Researcher: The target is a bacterial carboxymuconolactone decarboxylase-like domain-containing protein, and the starting design is a 94-residue minibinder.

Target: MTYEHFRQTSAAAHAALLAMGKAVDDSGLEKELTELVKLRVSQINGCAFCTQLHLNVARRIGVETQKLDLLVAWRDAGVYSARERAALLWAEQITTMATHRTTTDDYTALFRDFSEEEAINLTVAIANINAWNRIAGGLHFPPPAA

Starting design: NAYREFQDFKRRYKRAKTSEEKVSAIEDYVALIPGRESEFDDEELFSLASSTVDLLLAAIRKGDAEAMARLLEAAARMGPKGQELFRDILPLRL

The two are predicted to dock like this:
């Protein structure tokens, strides 16, 4: 199935998913941060459509090339800020929560780098990309051109 | 580039204090799209269409016919993807 077929068949769901993204972007979270998170979650979930799409977005907005190249190994890469590392860790934990529940320590650690409002919107961003990954990956959307 | 133009639109729209300023921001941004449709992504076009729908509905409630006409014209100029998004969003917010 294609992205365009999904868009046309379920226009209300498509618009709602985009509206969640707009709400995060309007919240004040850095776009470079949220795009790194979306890209990493897409790698974890194996969504080719979302991986290529968010690579395209990240390149368009000027995310440093090395941050994209090393994202699959972000823990050892040494190119991410403390704030970026905290967001990436939270993204891993939320994305894998079916097999690994977040702990109180994981939750508390988030607030070292994020305000309450930021943490909420970061969590919404992670939930939103996970939904996209399931739709696009589950329905086998061909990835966009680079 | 189109991303910088979108960021400029977002800043201008957020700072706008009157409906005239918001409508003008939409019109000026939409004017950049003809001939460059492939440069604007779905998230940017969604943000534009969403703002345009919201202002259109506000103009309808106020009976502001001039704003209504300008916003419908802007919607017509968003290109095929923008027009589709505008059409999809409008009924969801009525």
């Amino acid at each position: 199935m294609t992205y365009e077929h999904f868009r046309q068949t379920s226009a209300a769901a498509h618009a709602a998913l985009l509206a969640m993204g707009k709400a995060v972007d309007d919240s004040g979270l850095e776009k470079e941060l949220t795009e790194l998170v979306k890209l990493r979650v897409s790698q974890i979930n194996g969504c080719a459509f979302c991986t290529q799409l968010h690579l395209n977005v990240a390149r368009r907005i000027g995310v440093e090339t090395q941050k994209l190249d090393l994202l699959v190994a972000w823990r050892d890469a040494g190119v991410y800020s403390a704030r970026e590392r905290a967001a990436l860790l939270w993204a891993e934990q939320i994305t894998t929560m079916a097999t690994h529940r977040t702990t109180t320590d994981d939750y508390t650690a988030l607030f070292r780098d994020f305000s309450e409002e930021e943490a909420i919107n970061l969590t919404v961003a992670i939930a939103n990309i996970n939904a996209w990954n399931r739709i696009a990956g589950g329905l086998h959307f061909p990835p966009p051109a680079a | 580039n189109a991303y910088r133009e979108f960021q400029d639109f977002k800043r201008r729209y957020k700072r706008a204090k009157t409906s005239e300023e918001k409508v003008s921001a939409i019109e000026d941004y939409v004017a950049l799209i003809p001939g460059r449709e492939s440069e604007f992504d779905d998230e940017e076009l969604f943000s534009l269409a969403s703002s345009t729908v919201d202002l259109l509905l506000a103009a309808i409630r106020k009976g502001d016919a001039e704003a209504m006409a300008r916003l419908l014209e802007a919607a017509a100029r968003m290109g095929p993807k923008g027009q589709e998004l505008f059409r999809d969003i409008l009924p969801l917010r009525l």

How does the binder sit?

Modeller: All structures and outcomes here are computed, not measured. The binder's third helix lays Phe46 against target Ala15, Leu18, Ala19 and Lys22. Its fifth helix reaches target Arg7, Ala11 and Ala12, while its Tyr3, Glu39 and Glu44 gather around target Arg60 and Ile61. Each variant edits the incumbent, the best binder so far, and is compared with it.

Researcher: Take Lys10→Arg, Phe40→Ile and Leu92→Asn. Lys10 forms a salt bridge with target Asp26, Phe40 grazes target Arg60, and Leu92 rests against target Ala12.

Modeller: The variant ranks far worse. Arg10 keeps the bridge, but Ile40 and Asn92 make no lasting contact. Lost hydrophobic packing may be responsible.

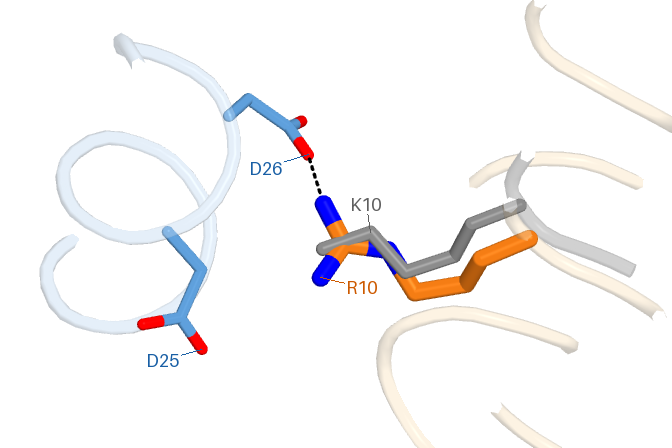
Lys10→Arg near target Asp25 and Asp26, with the old side chain gray, the new orange and target residues blue. These views use one predicted model apiece and draw its polar contacts as dashes; the text counts only contacts that most of the models share.

Researcher: And Phe46→Gln, Ser47→Trp and Glu84→Tyr? Phe46 covers the patch around target Leu18, Ser47 meets target Lys22, and Glu84 pairs with target Arg7.

Modeller: The predicted effect is strongly negative. No reliable pose emerges, so contacts cannot explain it.

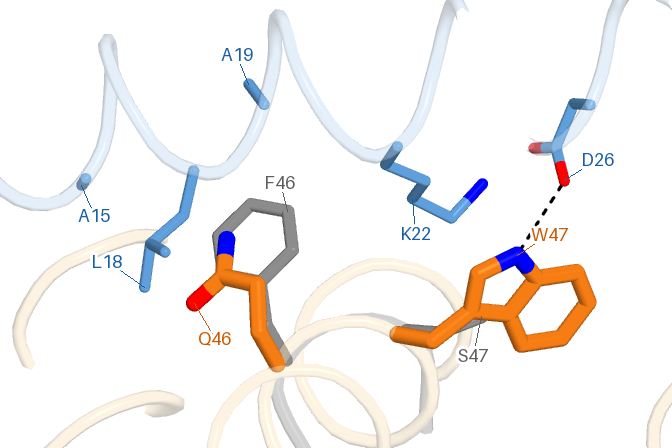
Phe46→Gln and Ser47→Trp with target Ala15, Leu18, Ala19 and Lys22.

Researcher: What about Asp42→Pro, in the third helix? The aspartate hydrogen-bonds to target Tyr3.

Modeller: It is predicted to be harmless, ranking about level, and the incumbent stays. Proline only brushes target Tyr3 and Leu18, but new packing elsewhere, including binder Asp41 against target Val57, may compensate.

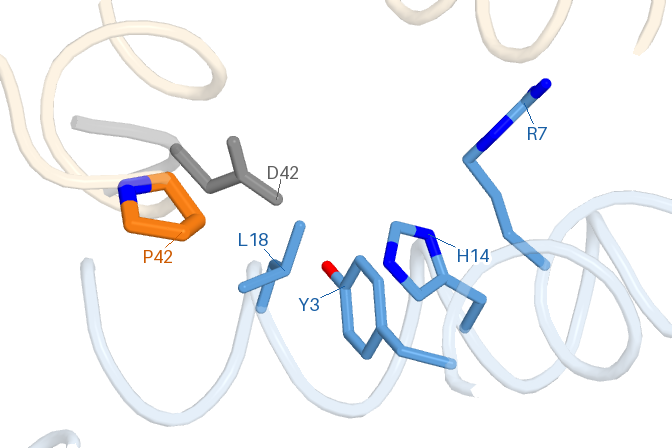
Asp42→Pro with target Tyr3, Arg7, His14 and Leu18.

Researcher: Consider Tyr3→Ile, Lys10→Leu and Ser47→Asp. The old residues contact target Ile61, Asp26 and Lys22, respectively.

Modeller: This scores below the incumbent. Ile3 keeps its packing, and Leu10 loses the salt bridge. Asp47 pairs with target Lys22 but lies near target Asp26, where repulsion could offset the attraction.

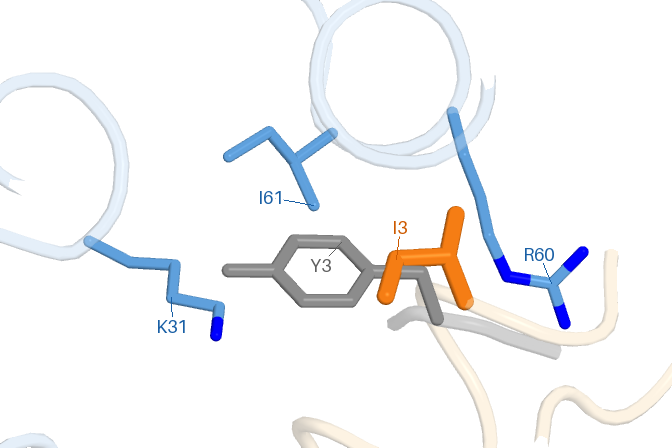
Tyr3→Ile with target Lys31, Arg60 and Ile61.

Researcher: How about Tyr3→Arg, Asp41→Ala and Glu44→Gln? Tyr3 leans on target Ile61, Asp41 skims target Val57 and Arg60, and Glu44 bridges to that arginine.

Modeller: Together they are predicted to be very harmful. The binder's placement becomes uncertain, so I can only speculate that added positive charge suits the surroundings of target Arg60 poorly.

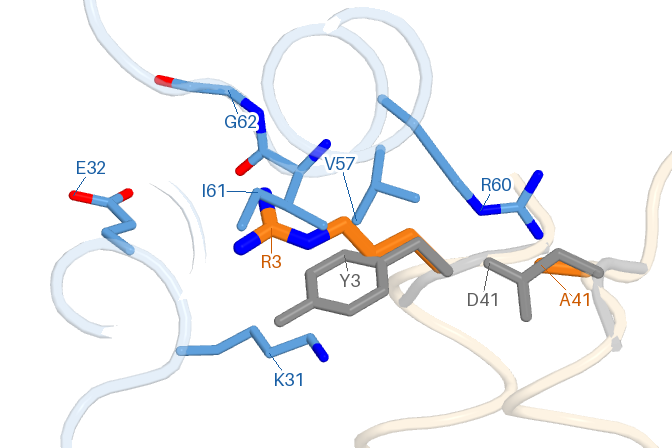
Tyr3→Arg and Asp41→Ala, overlaid on the incumbent's pose, with target Val57, Arg60 and Ile61.

Researcher: Suppose Glu44→Gln comes with Ala2→Tyr and Tyr3→Trp. Glu44 pairs with target Arg60, which Ala2 just reaches, and Tyr3 meets target Ile61.

Modeller: That ranks worse. Trp3 packs against target Lys31 and Ile61, but Tyr2 and Gln44 have no stable partner, and binder Glu39 loses its backbone hydrogen bond to target Arg60. Loosening the hold on that arginine plausibly outweighs the added packing.

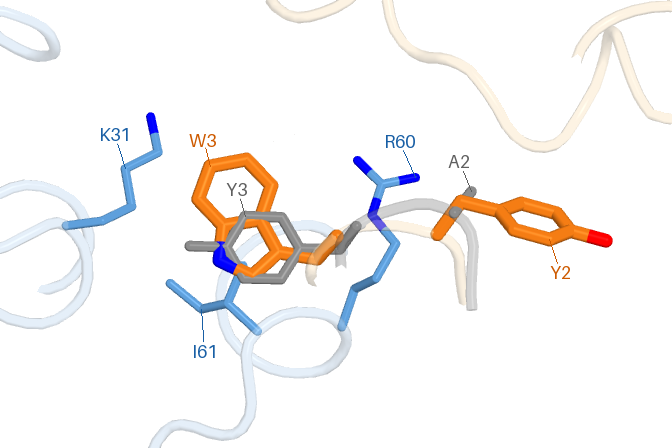
Tyr3→Trp and Ala2→Tyr with target Lys31, Arg60 and Ile61.

Researcher: What of Glu39→Ser, Phe40→Lys and Leu85→Tyr? In the loop, Glu39 hydrogen-bonds to target Arg60 and Phe40 grazes it. Leu85, on the fifth helix, brushes target His14 and Leu18.

Modeller: The variant scores far below the incumbent. Tyr85 settles against both its neighbours, but the two loop residues disengage, and binder Asp88 leaves target Ala11. The loop's shape may matter, although no edit is isolated.

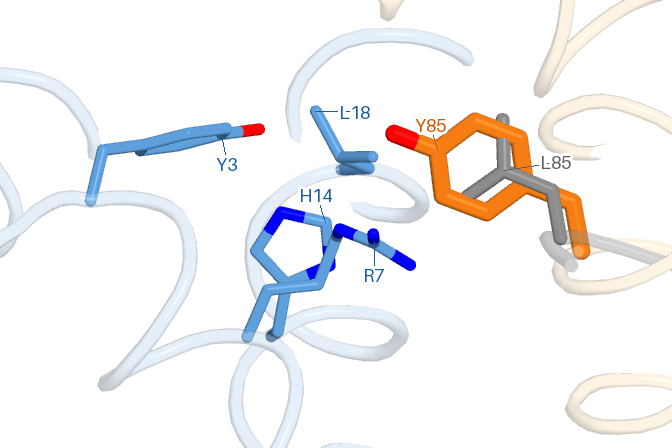
Leu85→Tyr with target His14 and Leu18.

Researcher: And Asp41→Tyr, Phe46→Leu and Leu92→Glu? Asp41 skims target Val57 and Arg60, Phe46 covers the central patch, and Leu92 meets target Ala12.

Modeller: The predicted effect is large and negative. Tyr41 packs against target Leu53, Val57 and Arg60, but Leu46 misses target Ala15, and binder Glu92 and Asp88 lose their packing. A smaller anchor and a charge facing alanines probably fit this nonpolar surface less well.

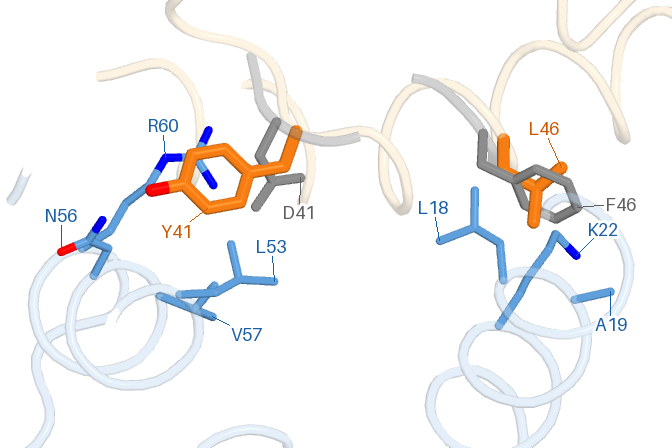
Phe46→Leu and Asp41→Tyr with target Leu18, Ala19, Lys22, Leu53, Val57 and Arg60.

Researcher: Take Ala31→Arg, Ser51→Asn and Arg93→Ala, in the second, third and fifth helices. None of the old residues consistently touches the target.

Modeller: This ranks better, and all three edits enter the incumbent. Asn51 hydrogen-bonds to target Lys22, while binder Lys10 loses its bridge to target Asp26. Asparagine's longer reach may help, though Arg31 and Ala93 could contribute without making contact.

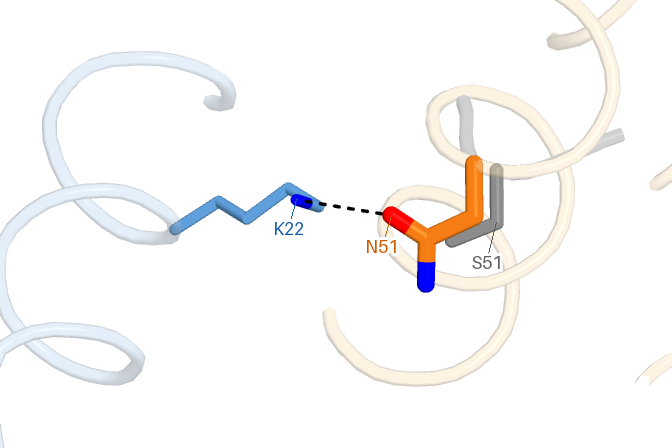
Ser51→Asn with target Lys22.

Researcher: What about Tyr3→Leu, Ser50→Asp and Leu85→Met? Tyr3 meets target Ile61, Ser50 lies against target Lys22, and Leu85 brushes target His14 and Leu18.

Modeller: The set is predicted to be harmful. Leu3 packs against target Arg60 and Ile61, and Asp50 gains a salt bridge to the lysine, yet Met85 disengages and binder Asp88 leaves target Ala11. Stripping water from the aspartate may cost more than its bridge returns.

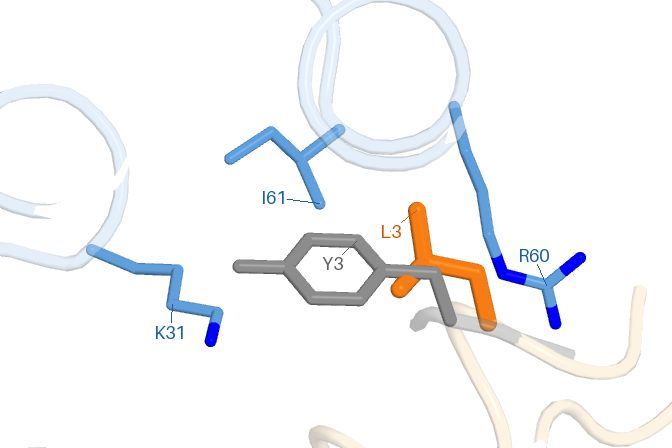
Tyr3→Leu with target Lys31, Arg60 and Ile61.

Researcher: And Ala2→Gln, Tyr3→Glu and Ser47→Gly? Ala2 grazes target Arg60, while Tyr3 and Ser47 rest on target Ile61 and Lys22.

Modeller: That ranks far worse. Gln2 still only grazes the arginine, and Glu3 adds a bridge to it, but Gly47 scarcely reaches the lysine and binder Asp88 loses its packing. Glycine may also destabilize the third helix.

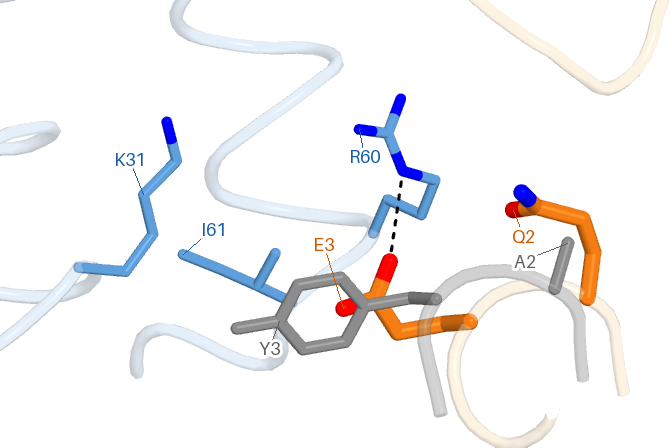
Tyr3→Glu and Ala2→Gln with target Lys31, Arg60 and Ile61.

Researcher: Consider Asp41→Gly, Ser50→Asp and Glu84→Gln. Asp41 skims target Val57 and Arg60, Ser50 meets target Lys22, and Glu84 packs and pairs with target Arg7.

Modeller: The predicted effect is negative. Asp50 again bridges to the lysine, and binder Asp88 takes over the pairing with target Arg7. Gly41 loses contact, and binder Glu39 loses its backbone hydrogen bond. A floppier loop or Asp50 could be responsible.

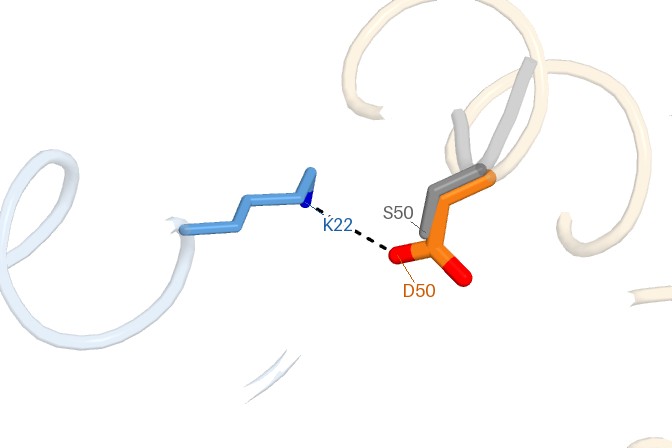
Ser50→Asp with target Lys22.

Researcher: How do Tyr3→His, Phe46→Tyr and Asp88→Leu fare? The old residues sit against target Ile61, the central patch and target Ala11, respectively.

Modeller: They score far below the incumbent. Each keeps or extends its packing, but the binder shifts, its Glu39 and Glu44 release target Arg60, and its Leu92 leaves target Ala12. The hydroxyl of Tyr46 may be hard to accommodate, though any of the edits could drive the shift.

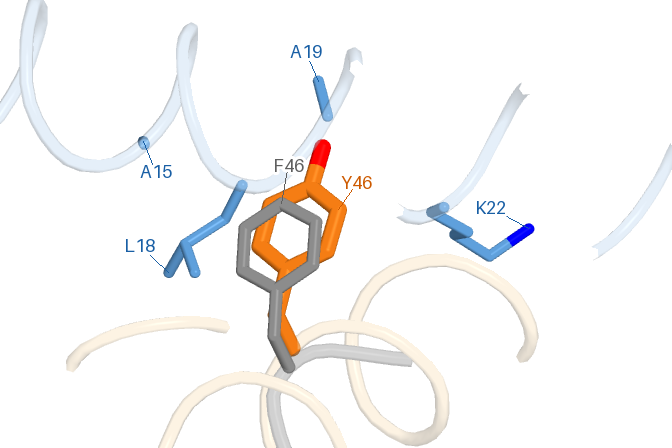
Phe46→Tyr with target Ala15, Leu18, Ala19 and Lys22.

Researcher: What of Asp41→Leu, Ala69→Arg and Glu84→Gln? Asp41 skims target Val57 and Arg60, Ala69 on the fourth helix has no regular contact, and Glu84 bridges to target Arg7.

Modeller: These are predicted to be helpful, and all are carried forward. Leu41 packs against target Val57 and Arg60, Arg69 stays off the interface, and Gln84 only brushes target Arg7. Leucine plausibly suits the valine and the arginine's hydrocarbon stem, but its contribution is not isolated.

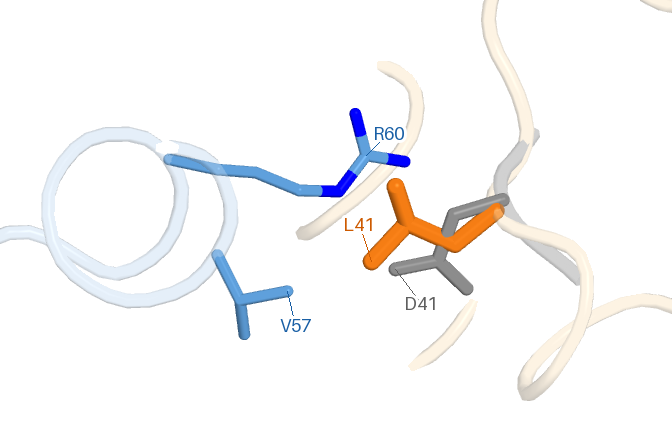
Asp41→Leu with target Val57 and Arg60.

Researcher: And Phe40→Tyr alone? The phenylalanine grazes target Arg60.

Modeller: The predicted effect is neutral, so Phe40 stays. Tyrosine makes the same glancing contact, suggesting its hydroxyl adds little.

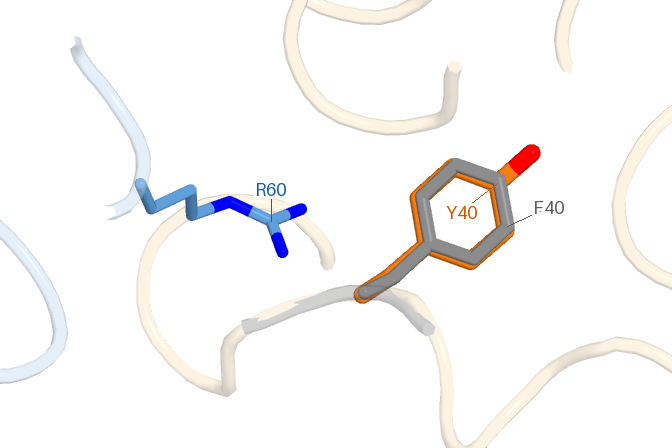
Phe40→Tyr with target Arg60.

Researcher: What about Ile89→Ala? This fifth-helix isoleucine has no lasting target contact.

Modeller: It scores above the incumbent and is kept. Ala89 makes no stable contact either, but binder Leu92 moves from target Ala12 to Ala16. The smaller side chain may let the helix settle differently.

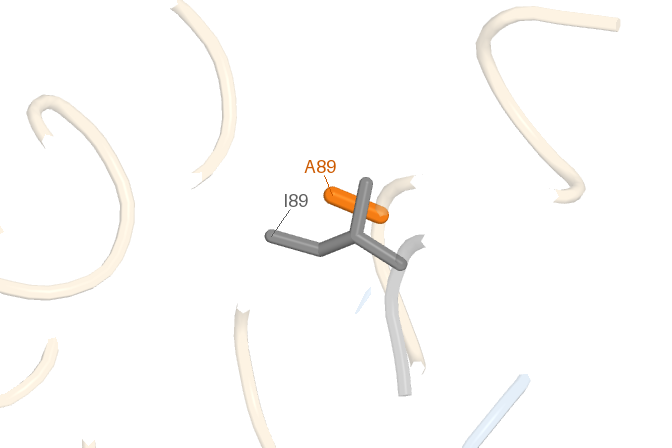
Ile89→Ala, with no target residue near enough to draw.

Researcher: Which design is best overall?

Modeller: The one carrying Ala31→Arg, Asp41→Leu, Ser51→Asn, Ala69→Arg, Glu84→Gln, Ile89→Ala and Arg93→Ala. It ranks far better than the start, with a confidently predicted interface.

Final design: NAYREFQDFKRRYKRAKTSEEKVSAIEDYVRLIPGRESEFLDEELFSLASNTVDLLLAAIRKGDAEAMRRLLEAAARMGPKGQQLFRDALPLAL

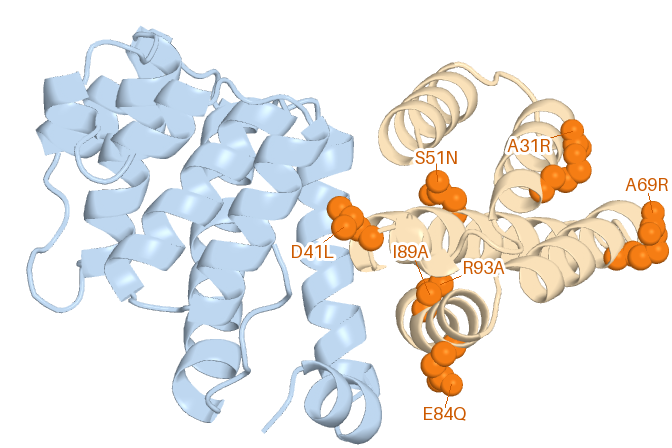
The final complex, with the target pale blue, the binder pale orange and changed side chains as orange spheres.

Researcher: So what does this target want from a binder?

Modeller: The predictions favor covering two patches. On the first, binder Phe46 and Leu92 supply nonpolar side chains for target Ala15, Ala16, Leu18 and Ala19, while the binder's neutral, polar Ser47, Ser50 and Asn51 surround target Lys22. A small residue at binder position 89 helps, apparently indirectly.

On the second, binder Tyr3 and Leu41 provide aromatic and aliphatic packing for target Val57, Arg60 and Ile61. The binder also holds that arginine through acidic Glu44 and the Glu39 backbone. Salt bridges from binder positions 10 and 84 appear dispensable.

The predictions disfavor variants that replace binder Tyr3 or Phe46, make position 92 polar, put aspartate at 47 or 50, or loosen the hold on target Arg60. Those cautions come from combined edits, so each is tentative, but an added salt bridge or extra packing does not guarantee a better rank.